# Nanobody design against a Methylophaga DjlA domain

The target was the co-chaperone DjlA N-terminal domain-containing protein from Methylophaga.

Target sequence: MLDKLKQLLQRELLDDHDTGDAAHLSVKLAAAALMIEVIAADYHFKDEERDMLLSILQKRFSLDKDAAESLLAEAEQAHKSATDYFAFTSEINHRYSQKKKVELIHILWQLANADQEIHQIEQHVIRRISNLLHVEHSDYIAAKLAATGHN

Starting nanobody, numbered sequentially: QVQLVESVGGLVQPGDSLRLSCAASGPLSNVVGMAWFRQVPGKEREFVSHIWRSGKTKYADSVEGRFTISRDSAKRTVYLQMNTLAPEDTAAYYCAAALEYSSKYREPGEYASWGQGTLVTVSS

Computed backbone of the complex, before any changes:
Amino acid sequence: MLDKLKQLLQRELLDDHDTGDAAHLSVKLAAAALMIEVIAADYHFKDEERDMLLSILQKRFSLDKDAAESLLAEAEQAHKSATDYFAFTSEINHRYSQKKKVELIHILWQLANADQEIHQIEQHVIRRISNLLHVEHSDYIAAKLAATGHN
Amino acid sequence: QVQLVESVGGLVQPGDSLRLSCAASGPLSNVVGMAWFRQVPGKEREFVSHIWRSGKTKYADSVEGRFTISRDSAKRTVYLQMNTLAPEDTAAYYCAAALEYSSKYREPGEYASWGQGTLVTVSS
Repeated sequence: MLDKLKQLLQRELLDDHDTGDAAHLSVKLAAAALMIEVIAADYHFKDEERDMLLSILQKRFSLDKDAAESLLAEAEQAHKSATDYFAFTSEINHRYSQKKKVELIHILWQLANADQEIHQIEQHVIRRISNLLHVEHSDYIAAKLAATGHN
Repeated sequence: QVQLVESVGGLVQPGDSLRLSCAASGPLSNVVGMAWFRQVPGKEREFVSHIWRSGKTKYADSVEGRFTISRDSAKRTVYLQMNTLAPEDTAAYYCAAALEYSSKYREPGEYASWGQGTLVTVSS
């Protein structure tokens, strides 16, 4: 990894990794960054998708609008700074139960189906995230079918 | 561990201004927000102000318009500018740091690290 990218990630997201205390990302930040990864998979992150994500963050994390807006802003920054999403999936694996991981996969499919059309690249991103989170295949399939309404 | 050290407070007259600072050290990459609380002896710690990493701020109704929370990321410092001070503002002021986003940011229990506190006295 380039030294400049390492400096950016350490300074903005993972500062002081080697302080002797375990440094962790906010798990809500990691989850929100993964949600952005799905929405932005086709290189466009529209205002409608931002508003929907803001509503999901408020409802699913029980956040008021100001806390959710602050979380979304930091998740967008983290997503822009990262070249992959391993740091985000690693934090989720550390902090989420299997039930919460499955709930996250459901949210990712809902986001991908927001305009009633799930693109192939979004499906590939969700599958990769699901594999990295060790979500059982049956739960992944059930969430996909629920979002698409098709077998 | 995140460590927080408040500046020295003071004794001021009603209507005066005072600025508190909170120097932060340790693993700060996990800090999602910082806050000021205050405590009058015999009462619970009371929310004063909060600032998220994004820069968005919130205030208790009793101080909104008079107090301003801000930060200088390069200096690892959060400030509380207190204007138009009144005897009711007399309290020990505490700086606090949060490690996770929460709607309960007005509650002391949501904060992982605390300063030792600094006394602000507004004469009556």

All structures and binding effects here are computational predictions, not experimental measurements.

## E100T and Y101F

For this binder, E100T with Y101F was predicted to hinder binding severely. In CDR3, E100 had hydrogen-bonded to the target's S26 and V27 backbone, while Y101 lay against target residues S26, L63, S70 and L71. The variant could not be placed reliably, and neither change could be blamed individually. The starting sequence remained the working design.

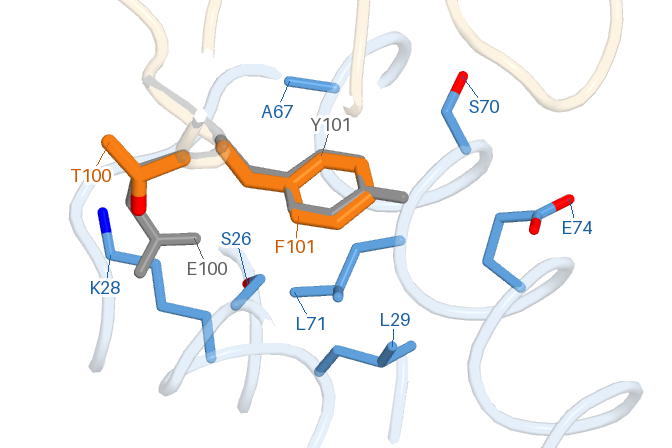
E100T and Y101F overlaid on the earlier pose near target S26, K28 and S70, with old side chains gray, new ones orange and target residues blue. Here and below, any dashes link polar atoms that lie close in one sampled model; only those that persist from model to model count as bonds in the text.

## Y101G

The binder bearing Y101G was predicted to engage the target far less tightly than the working design. No dependable pose emerged. Glycine removed the ring that had covered the target's L63 and L71 and probably loosened CDR3, so the tyrosine stayed.

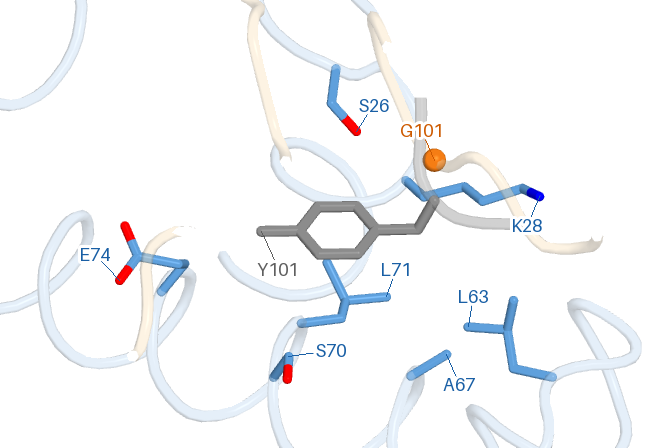
Y101G overlaid on the earlier pose near target L63, S70 and L71.

## L28G

Relative to the working design, L28G made the nanobody a better predicted binder and was carried forward. Neither residue at this CDR1 position touched the target consistently, although the binder's E100 gained a hydrogen bond to the target's K28 backbone. Any benefit was presumably indirect, perhaps through greater loop freedom.

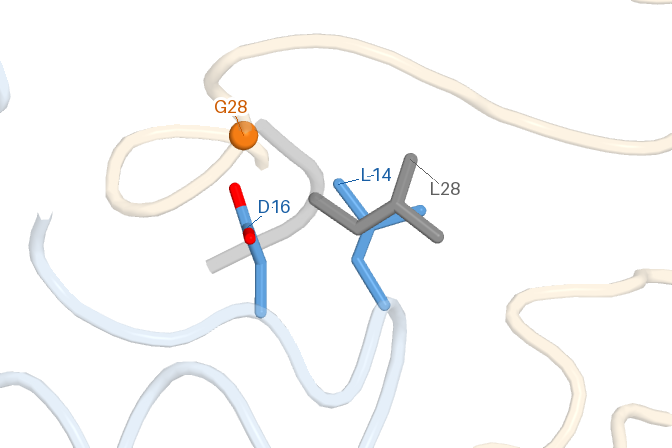
L28G with target L14 and D16.

## Y101I

Y101I was predicted to lower affinity sharply and was discarded. The model found no convincing pose. Isoleucine is hydrophobic, but its short, branched shape probably could not replace a flat ring against the target's L63, S70 and L71.

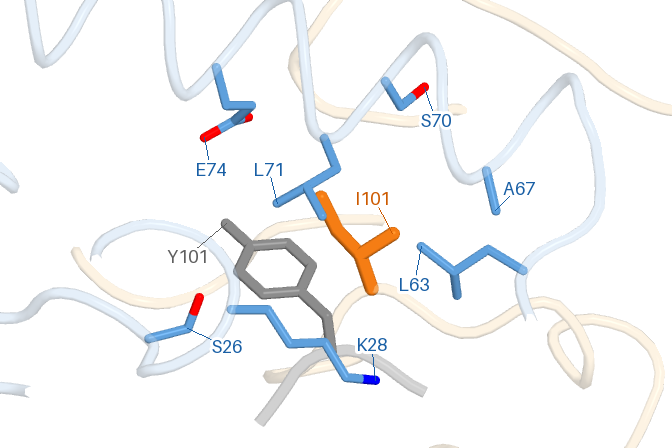
Y101I with target L63, S70 and L71.

## G26Y

G26Y was binding-neutral in the prediction and was not adopted. The pose shifted, but this CDR1 position made no lasting target contact as either glycine or tyrosine, so the added ring apparently had nothing to grip.

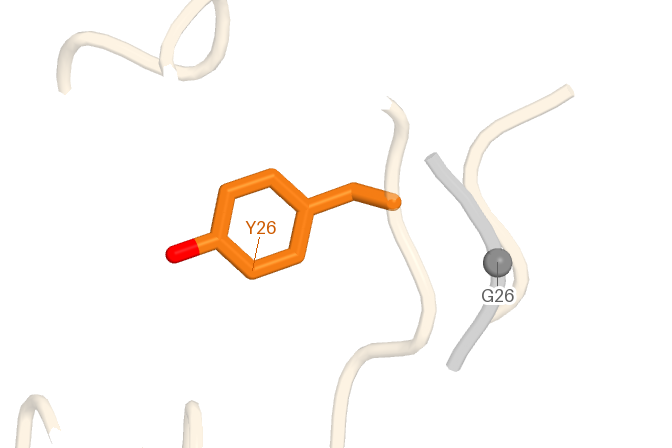
G26Y with the old binder overlaid on the new pose and no target residue close enough to draw.

## R53N and K56I

With R53N and K56I in CDR2, the binder was expected to engage the target more tightly, and it became the working design. The binder's R53 had formed a salt bridge with target E74, and its K56 with target D66 and E69. In a shifted pose, N53 still touched E74, while I56 packed against D66, E69 and S70.

Exposed salt bridges often contribute little because water competes for the charges, so snug packing on this acidic helix may have been worth more. The two changes were not separated.

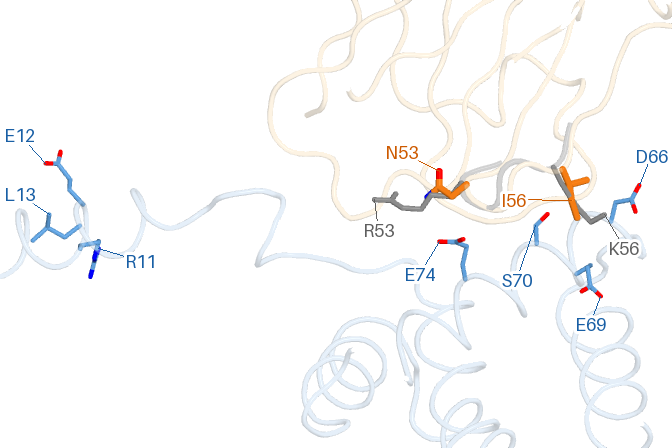
R53N and K56I with target D66, E69, S70 and E74.

## S54R

S54R made the nanobody a far poorer predicted binder and was dropped. The CDR2 serine had hydrogen-bonded to the target's S70. Arginine lost that bond and reached along the helix to target A73 and E74 without forming a salt bridge, suggesting that a close polar fit mattered more than opposite charge.

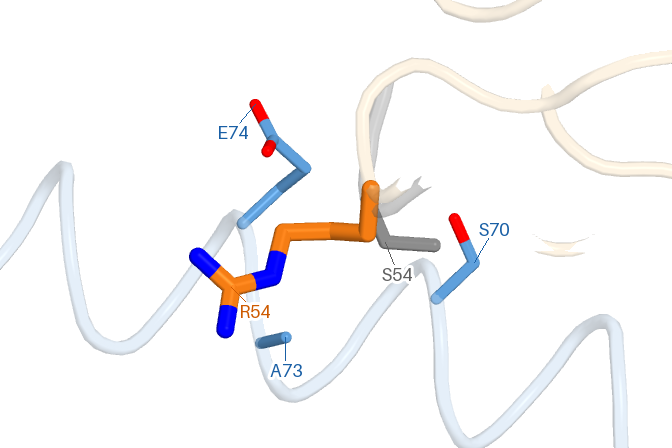
S54R with target S70, A73 and E74.

## E100T

On its own, E100T was computed to be strongly affinity-lowering. The binder's glutamate had hydrogen-bonded to target S26 and the backbone of V27 and K28, where a helix begins. Threonine only grazed K28, probably lacking the reach and charge to cap that helix. E100 stayed, and its loss may well have explained the first design's outcome.

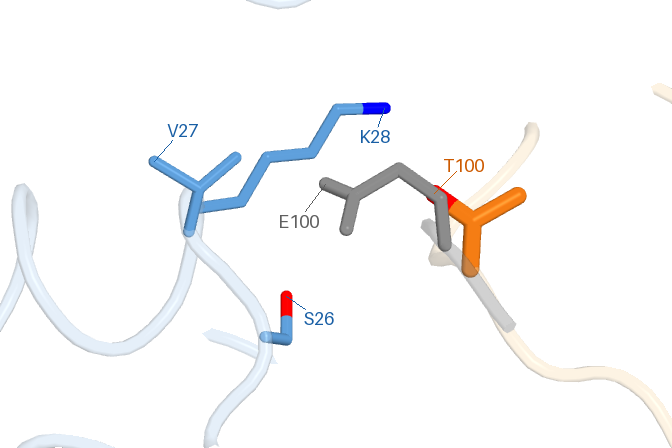
E100T with target S26, V27 and K28.

## Y101W and S103F

Together, Y101W and S103F were predicted to hinder binding greatly and were rejected. The binder's S103 had hydrogen-bonded to the target backbone at S62 and D64, which a phenylalanine side chain cannot do. Two enlarged residues may also have crowded CDR3, but the pose was too uncertain to tell.

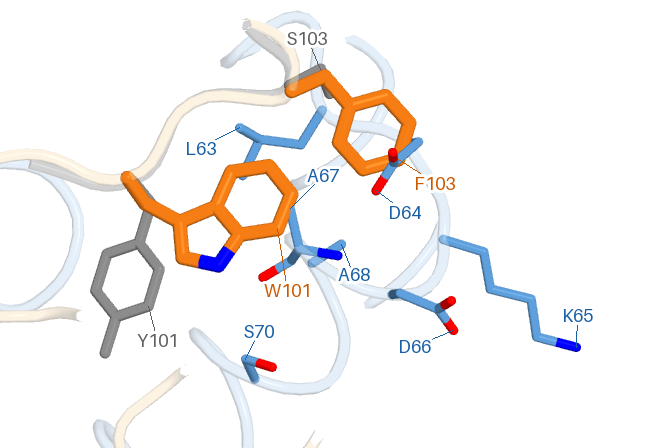
Y101W and S103F overlaid on the earlier pose near target L63, D64 and S70.

## P27G and Y101W

The binder bearing P27G and Y101W was predicted to engage the target less tightly than the working design, which stood. In CDR1, the proline's faint contact with target D21 disappeared. W101 spread onto target S26, L29 and E74 and hydrogen-bonded to S70, but the binder's E100 lost its bonds to the V27 and K28 backbone. That loss may have outweighed the added packing, though either change could have caused it.

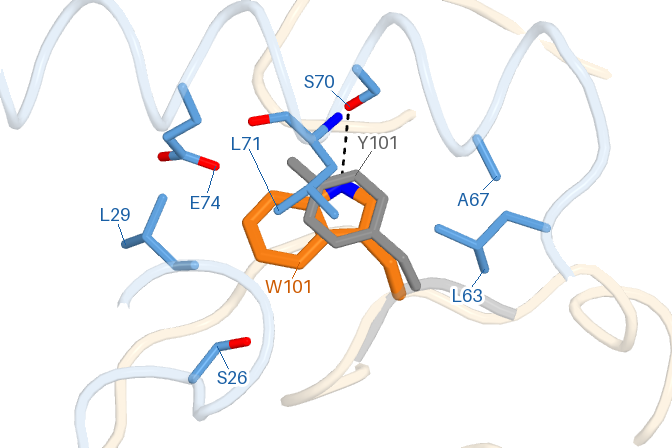
Y101W with target L29, L63, S70 and E74.

## I56L

I56L gave a poorer predicted binder and was not kept. Isoleucine had touched the target's D66, E69 and S70, whereas leucine reached only D66. The binder's E100 also lost its bond to the target's K28 backbone. Since the two side chains are isomers, branching seemed to matter beyond hydrophobicity.

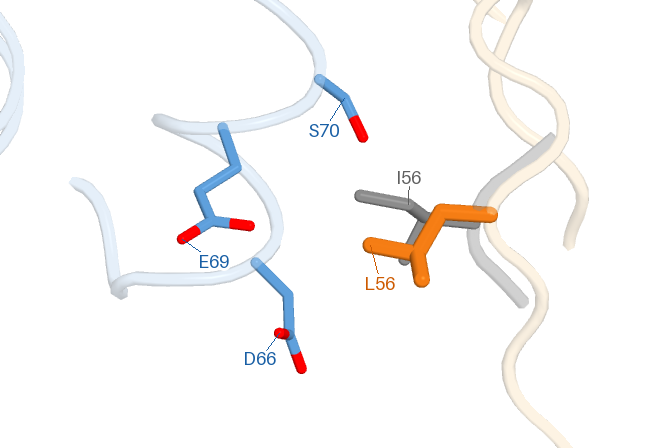
I56L with target D66, E69 and S70.

## N30D

N30D was predicted to preserve affinity, so the working design kept its asparagine. The similarly shaped aspartate in CDR1 still rested on the target's H24 and also touched L25, but neither that contact nor the charge brought an evident benefit.

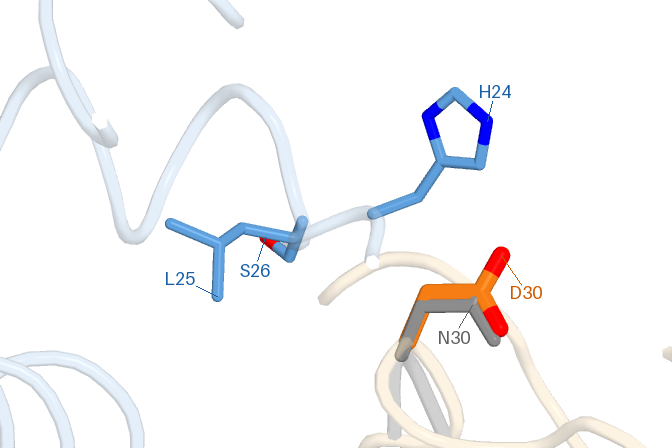
N30D with target H24, L25 and S26.

## L99F

For this binder, L99F helped predicted binding and joined the working design. The CDR3 leucine had only brushed the target's S26, whereas phenylalanine lay against target loop residues G20, D21 and A22. The binder's N30 gained hydrogen bonds to the target's A22 and H24 backbone, and E100 picked up T19, although S103 lost its bond to S62. The ring plausibly gave this loop a flat surface to settle on.

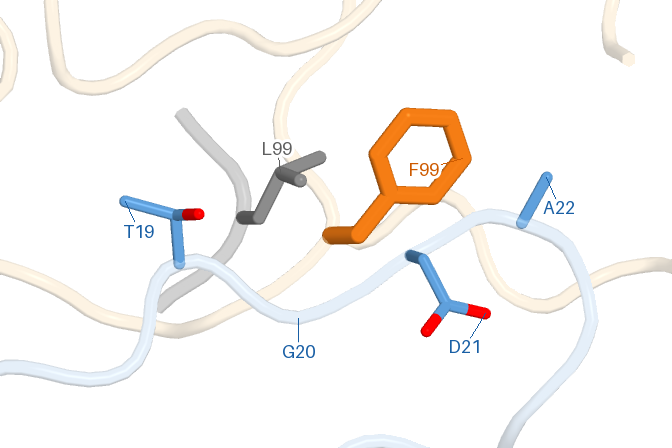
L99F with target T19, G20, D21 and A22.

## Y101F

The binder bearing Y101F was expected to engage the target about as tightly as the working design, and tyrosine was retained. Phenylalanine kept the packing on target S26, L29, S70, L71 and E74, losing only L63, while the binder's N53 gained a hydrogen bond to E74. The ring therefore seemed to matter more than the hydroxyl.

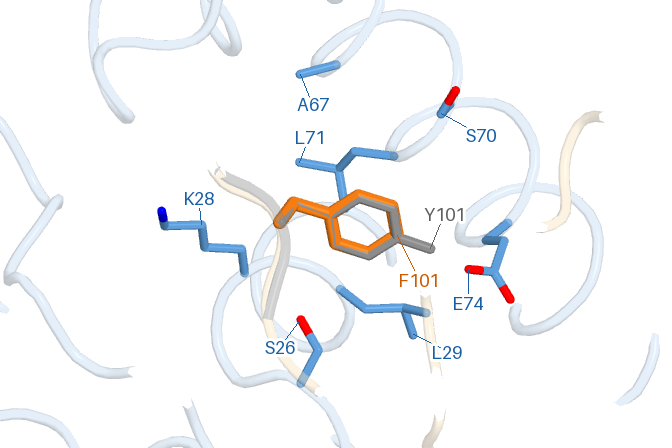
Y101F with target L29, S70, L71 and E74.

## Y101E

Relative to the working design, Y101E produced a far poorer predicted binder and was set aside. No reliable pose was found. Replacing the ring with a carboxylate among the target's leucines and near its acidic E74 was probably costly.

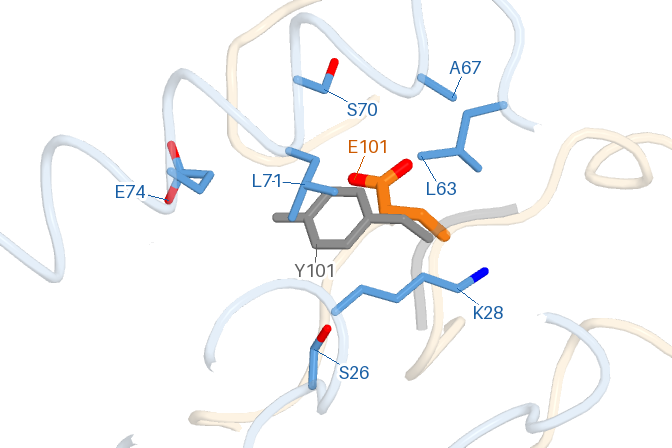
Y101E with target L63, L71 and E74.

## Y101L and S102Y

Y101L with S102Y was computed to lower affinity steeply and was discarded. The binder's S102 had only skimmed target L63 and A67. Losing the ring at 101 fitted the earlier pattern, but with an uncertain pose and paired changes, the cause remained open.

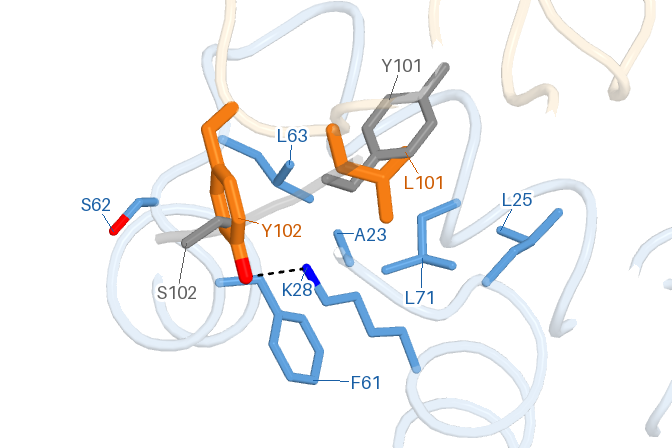
Y101L and S102Y with target K28, L63 and L71.

## Y101W

Alone, Y101W was predicted to hinder binding, so Y101 stayed. Tryptophan kept all of the tyrosine's contacts and added a hydrogen bond to the target's S70. The contacts did not explain the decline, though the larger ring may have fitted with some strain.

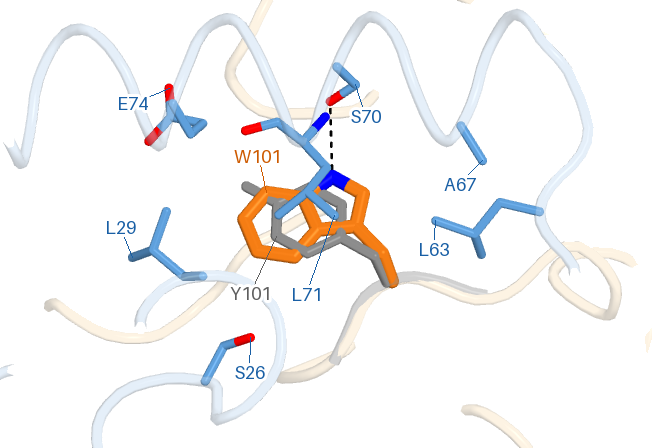
Y101W with target L29, L63, S70 and L71.

## E100W and S102Y

With E100W and S102Y, the binder was predicted to engage the target far less tightly, and neither was kept. W100 lay against target D18 and G20, giving up the glutamate's hydrogen bonds to S26 and V27, while Y102 contacted L63 and A67 as faintly as serine had. The binder's W52, F99 and Y101 each lost some packing, although Y101 gained a hydrogen bond to target E74. Losing the glutamate was a likely cause but was not isolated here.

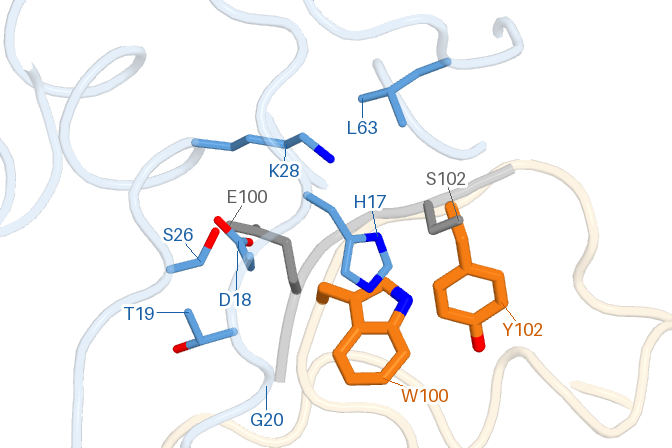
E100W and S102Y with target D18, G20, S26 and L63.

## What the predictions favored

The best design combined L28G, R53N, K56I and L99F. It had a confidently modelled interface and far better predicted binding than the start.

Final sequence: QVQLVESVGGLVQPGDSLRLSCAASGPGSNVVGMAWFRQVPGKEREFVSHIWNSGITKYADSVEGRFTISRDSAKRTVYLQMNTLAPEDTAAYYCAAAFEYSSKYREPGEYASWGQGTLVTVSS

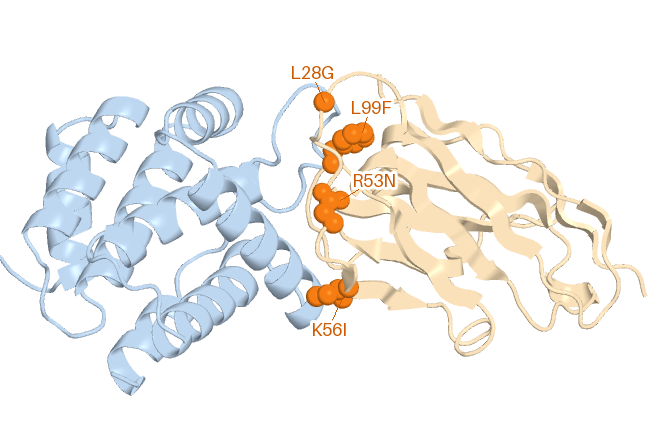
The final complex, with the target pale blue, the binder pale orange and side chains differing from the start as orange spheres.

In CDR3, the predictions favored glutamate at 100 to hydrogen-bond with the target's S26 and V27, tyrosine or phenylalanine at 101 against its L29, S70 and L71, and phenylalanine at 99 on its G20–A22 loop. In CDR1, they favored glycine at 28, while N30 held the same target loop by its backbone.

Along the target's D66–E74 helix, they favored a small hydrogen-bonding serine at binder position 54 and isoleucine over leucine at 56, alongside N53. The binder's W52 packed on this helix and its K58 paired with D66, but neither was varied.

The changes to avoid were shortening E100, putting arginine at 54, and using tryptophan or a non-aromatic residue at 101. Bulky residues at 100, 102 and 103 appeared only in paired changes, all with much weaker predicted binding. Throughout, fit seemed to count for more than extra contacts or complementary charge.